Reading a nanobody interface with ribosomal protein uS8c

The target is small ribosomal subunit protein uS8c from Tetradesmus obliquus: MVNDTISDMLTRIRNASMVKKSTVLIPFTKMNQKIAQILEKEGFIQSFFLEEDSKMLVLKFKYRSKKTSNAKTKESCITNLKRISKPGLRIYTNSQDIPRVLGGAGILILSTSVGILTDREARALGVGGEILCSIW

The starting binder is a nanobody: QVQLQESGGGLVQPGGSLRLSCIASGRLSSIDIMGWFRQVPGKERTFVSGILLESGTKYYVNSVKGRFTISRDRAKNTVYLQMNSLKPEDTAVYYCAAIDLRRDINYWGQGTQVTVSS

The site on the target includes helix residues K41, R120, E121, R123, A124 and L125, strand residues I116 and L117, and loop residues R100, S113, V114 and G115. The binder's framework F37 and F47 rest on target L125, with F47 also touching V114. Its CDR2 residue Y59 lies against target V114 and L117. In CDR3, I99 meets target A124, L101 meets E121, and N106 hydrogen-bonds to the A124 backbone.

Numbering is sequential along each chain, not an antibody scheme. All structures are computed, and every verdict on binding is a prediction from a modeled interface, not a measurement. Each design makes replacements in the parent, the best binder so far, and is compared with it.

Does Y59A send predicted binding up, down or flat? Result: Down, sharply. No reliable pose emerges. Alanine removes the CDR2 ring that covered target V114 and L117, suggesting that this hydrophobic patch needs a side chain able to reach it.

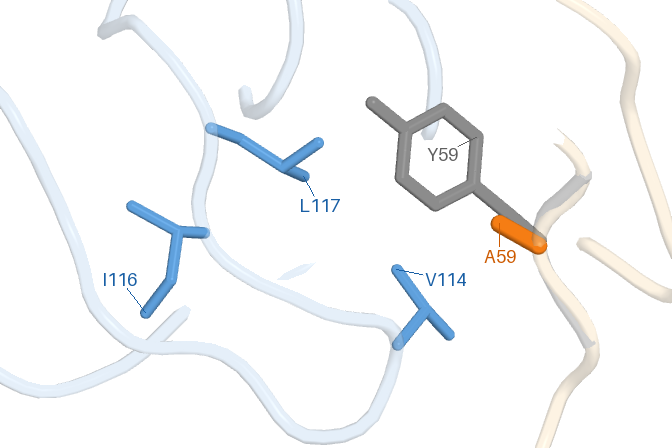
Y59A laid onto the parent's pose near target V114, I116 and L117, with the old side chain gray, the new one orange and target residues blue. The close-ups each come from a single predicted structure, whose polar contacts are dashed; the text counts only contacts that most of the models share.

Is predicted binding better after Y59E, I99F and L101M, or not? Result: Not. It is far worse. All three positions touched the target, and the model now cannot place the binder confidently. A charge beside hydrophobic target V114 or a bulky ring at A124 could be responsible.

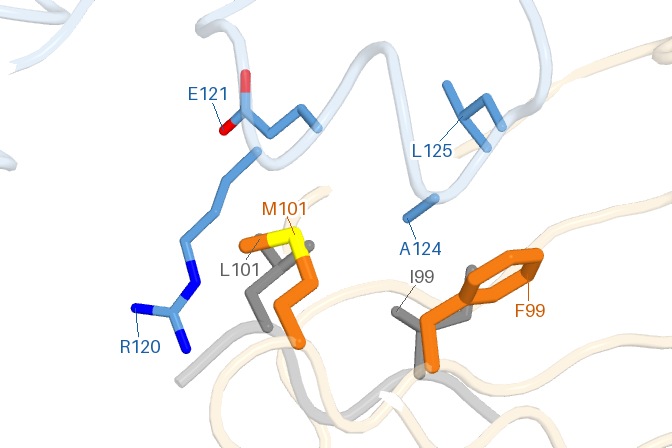
L101M and I99F near target R120, E121, A124 and L125.

Is modeled binding worse or better with L52T, L101K and D104G? Result: Much worse. The binder's L52 and D104 only grazed target E121 and R100, respectively, while L101 rested on E121. Lysine might seem a natural partner for that glutamate, but no dependable pose forms to show a pairing.

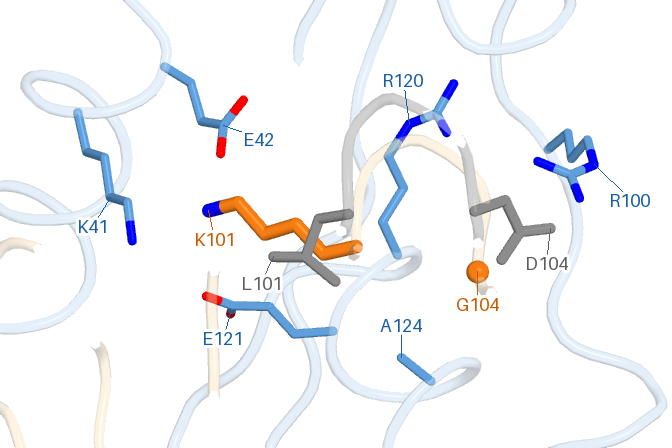
L101K and D104G near target R100, R120 and E121.

Will I99R and N106Y let the binder engage the target more strongly? Result: No, far less strongly, by prediction. The binder shifts. R99 hydrogen-bonds to the target's R123 backbone, but Y106 loses the bond to A124 and only brushes L125 and G126. Binder F47 and Y59 find new contacts, while F37 and L101 lose theirs. New contacts need not repay a disturbed fit.

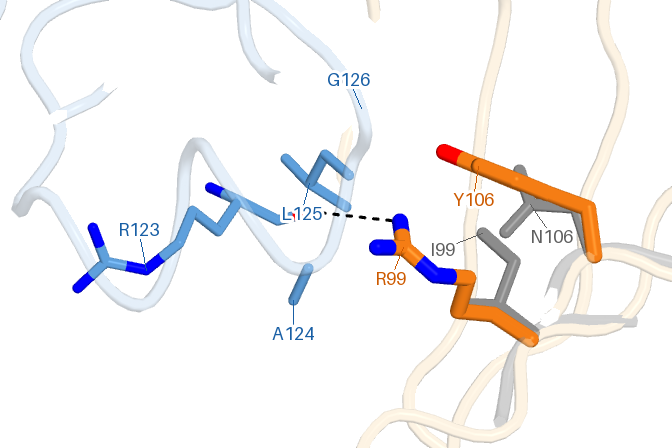
I99R and N106Y near target R123, A124, L125 and G126, with the parent laid onto the new pose.

Does Y59K make this a better binder? Result: No, a worse one in the model. Lysine keeps the contact with target V114 but gives up L117. Its slim chain probably covers the patch less well than the ring.

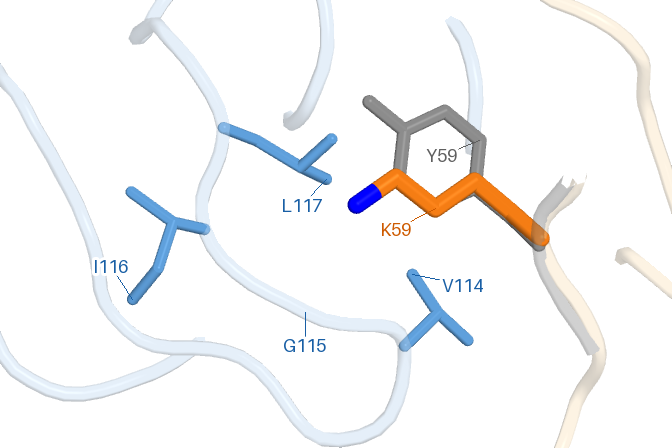
Y59K near target V114, G115, I116 and L117.

What would you expect from S30G, L52Y and N106D? Result: Expect weaker binding. Binder Y52 gains a hydrogen bond to target K41 and leans on E121, but D106 loses the A124 backbone bond. Aspartate cannot donate a hydrogen bond as asparagine does, which may outweigh the gain. Position 30, in CDR1, has no lasting contact either way.

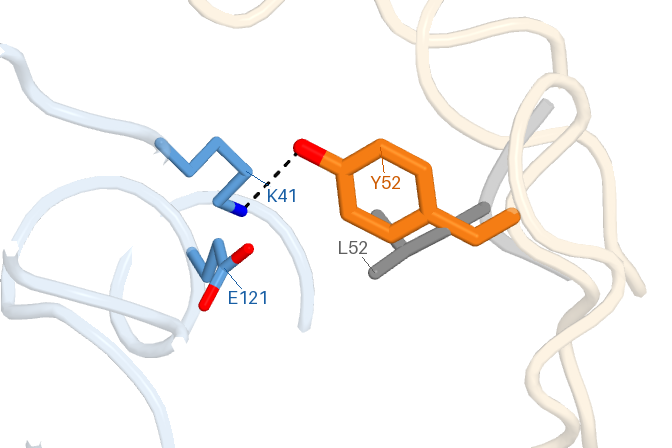
L52Y near target K41 and E121.

Do I33H, Y59L and I99W move predicted binding up, down or flat? Result: Far down. The pose becomes uncertain. Binder I33 only skimmed target E121 and L125, but the other replacements remove the ring at V114 and L117 and put a very large one near A124. Their effects cannot be separated.

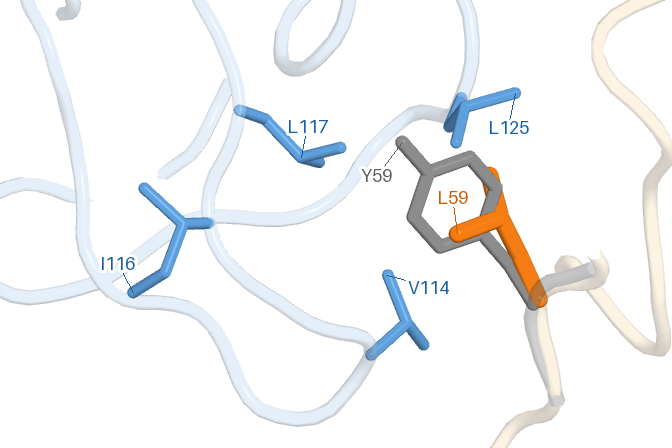
Y59L laid onto the parent's pose near target V114, I116, L117 and L125.

Is modeled binding better after L52G, I99Y and D104N, or not? Result: Not. It is much worse, with no trustworthy pose. The light touches on target E121 and R100 now fall to a glycine and an uncharged amide. Every bulky replacement at binder 99 has accompanied a steep fall, hinting at limited room beside target A124, though none comes alone.

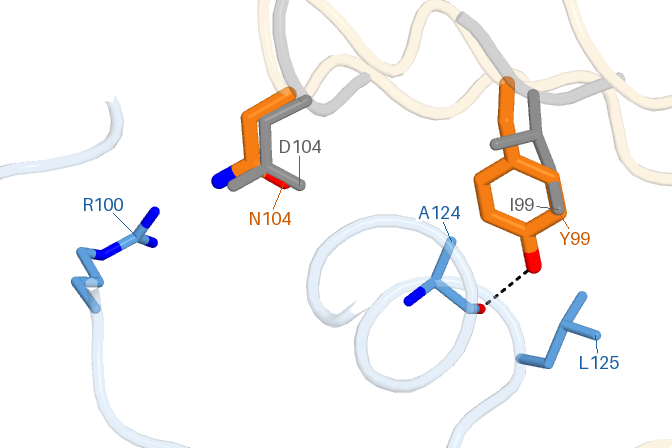
I99Y and D104N near target R100, A124 and L125.

Is predicted binding worse or better with Y59I and N106F? Result: Neither; about unchanged. Binder I59 keeps target V114 but loses L117. F106 trades the hydrogen bond for packing against A124, which I99 stops touching. Elsewhere, binder E54 reaches target K41 and binder K65 bonds to the S113 backbone, perhaps offsetting the losses. The starting binder remains the parent.

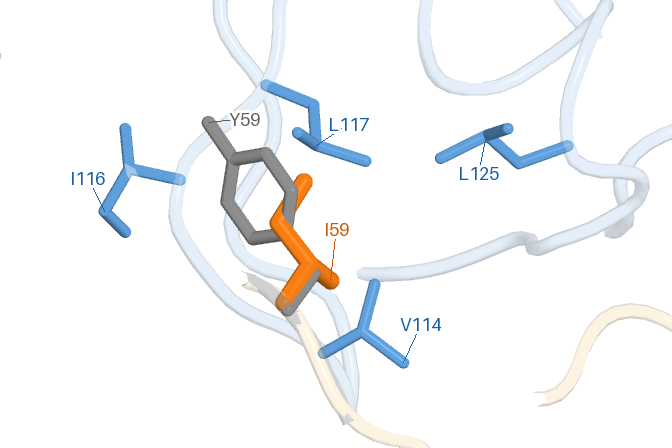
Y59I near target V114, I116, L117 and L125.

Will L52R let the binder engage the target more strongly? Result: Yes, more strongly, the model predicts. Where leucine hardly reached target E121, arginine forms a salt bridge. That apparently outweighs its closeness to the positive target K41. This design becomes the parent.

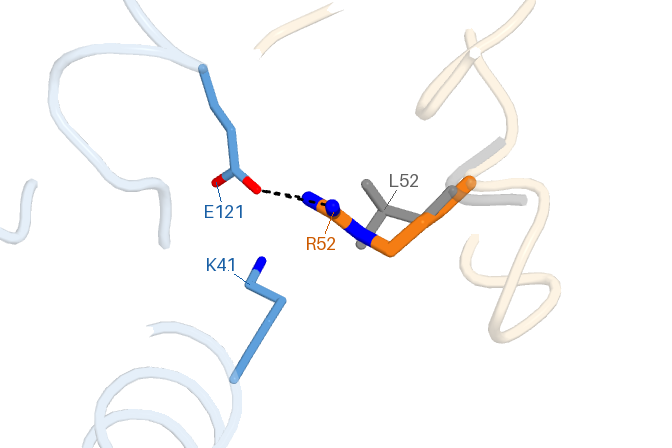
L52R near target K41 and E121.

Do R52N and L101I make a better binder? Result: No, it is predicted to be worse. Short, neutral N52 loses the salt bridge to target E121, the likeliest cost. Binder I101 touches R120 as well as E121, while I99 loses A124.

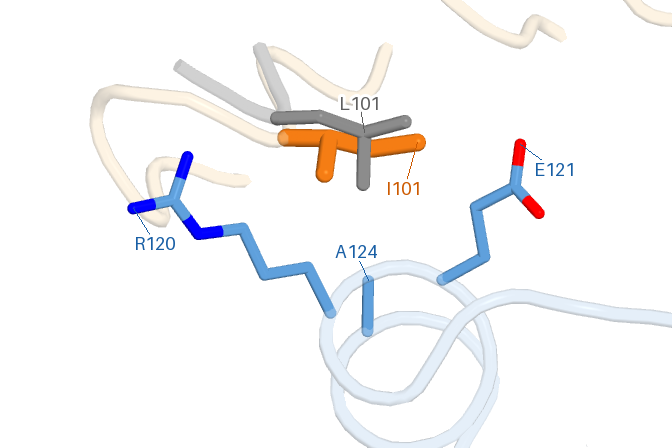
L101I near target R120, E121 and A124.

What would you expect from Y59R and N106K? Result: Expect stronger binding, probably. Binder R59 still rests against target L117 and adds hydrogen bonds to the backbone of V114 and I116. K106 preserves the A124 backbone bond. Arginine's branched tip offers several donors, which may explain contacts that lysine at 59 did not make, but the gain belongs to the pair. Both replacements join the parent.

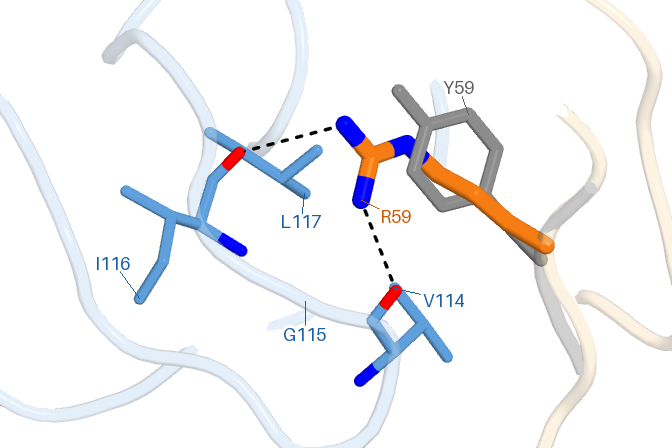
Y59R near target V114, G115, I116 and L117.

Up, down or flat: how do E54Y, R59N and L101Y affect predicted binding? Result: Steeply down. No convincing pose remains. Binder E54 had no stable contact to lose, but asparagine may be too short for R59's bonds to target V114 and I116, and Y101 may crowd E121.

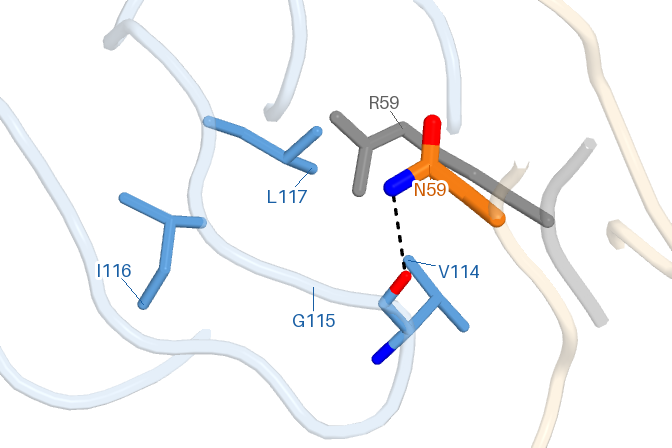
R59N near target V114, G115, I116 and L117.

Is computed binding better after I33V, R52K and K106R, or not? Result: Not. It is worse. Binder K52 keeps the salt bridge to target E121, but V33 loses a faint touch on L125, and R106 merely grazes R123 and A124, without the backbone bond. Keeping a charge does not guarantee keeping its geometry.

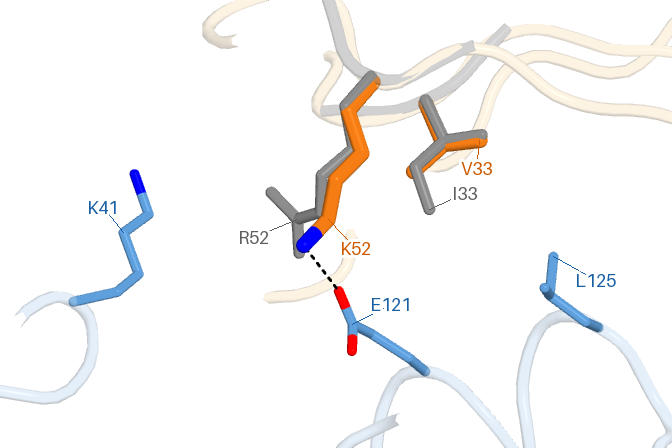
R52K and I33V near target K41, E121 and L125.

Is modeled binding worse or better with R52Y and E54Y? Result: Neither; much the same. Binder Y52 replaces the salt bridge with a hydrogen bond and packing against target E121, and removes the positive charge near K41, plausibly an even trade. Y54 makes no lasting contact. The parent keeps R52 and E54.

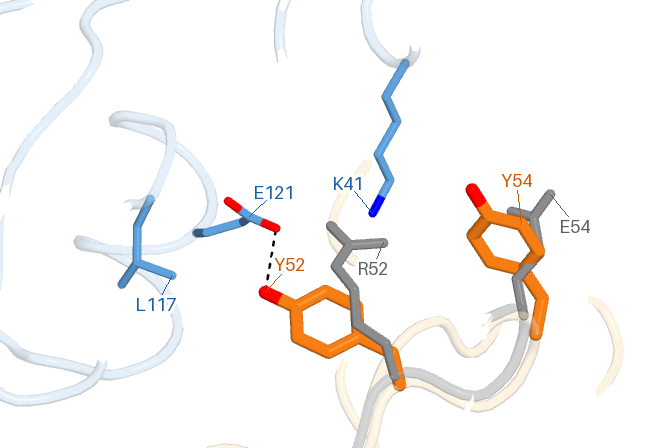
R52Y and E54Y near target K41, L117 and E121.

Will S55D, I99V and D104E let the binder engage the target more strongly? Result: Yes, predicted binding is stronger. Binder D104 scarcely reached target R100. Glutamate, one carbon longer, forms salt bridges with R100 and R123 and lies against R120, the likeliest source of the gain. Smaller V99 eases away from A124, which K106 now packs against, and D55 makes no steady contact. All three are carried forward.

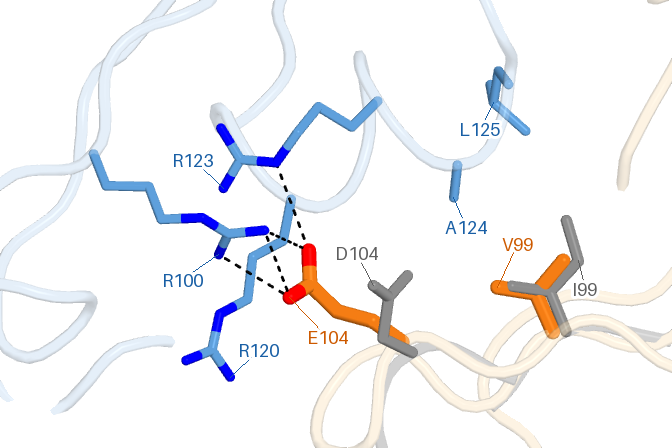
D104E and I99V near target R100, R120, R123, A124 and L125.

Do L101Q and E104K make a better binder? Result: No, a far worse one by prediction, with no reliable pose. Lysine puts a positive charge where glutamate paired with target R100 and R123, so repulsion is plausible. Glutamine also replaces the leucine lying against R120 and E121.

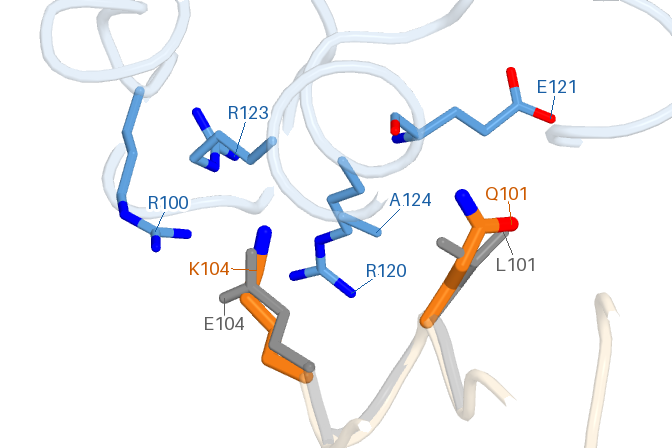
E104K and L101Q laid onto the parent's pose near target R100, R120, E121 and R123.

The best design carries L52R, S55D, Y59R, I99V, D104E and N106K. It has a confidently modeled interface and is predicted to bind far better than the start: QVQLQESGGGLVQPGGSLRLSCIASGRLSSIDIMGWFRQVPGKERTFVSGIRLEDGTKRYVNSVKGRFTISRDRAKNTVYLQMNSLKPEDTAVYYCAAVDLRREIKYWGQGTQVTVSS

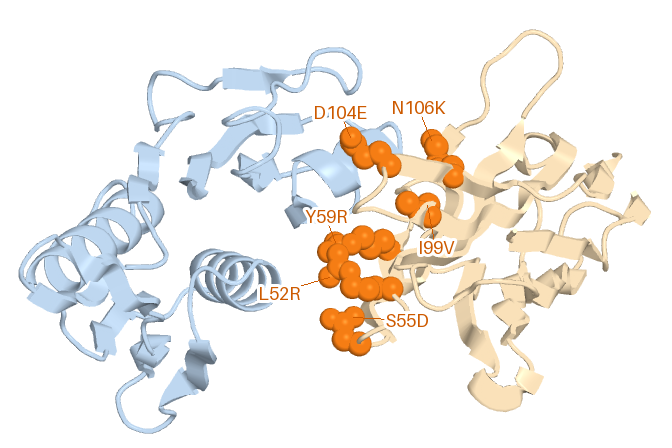
The final complex, with the target pale blue, the binder pale orange and side chains that differ from the start as orange spheres.

The predictions favor a hydrophobic center surrounded by long polar side chains. Binder F37 and F47 cover target L125, F47 also covers V114, and L101 rests on R120 and E121. Position 52 suits a partner for target E121, such as arginine or possibly tyrosine. Arginine at 59 combines packing with bonds to the target's V114 and I116 backbone. Glutamate at 104 reaches target R100 and R123, and lysine at 106 both bonds to and packs against A124. In the final model, binder E54 also pairs with target K41, and the backbone of binder R102 bonds to R120.

The predictions disfavor alanine or lysine at binder 59. With less certainty, because these replacements come in groups, they also argue against bulk at 99, short side chains at 52, replacing L101, removing or reversing the negative charge at 104, and losing the A124 bond at 106 with nothing in return.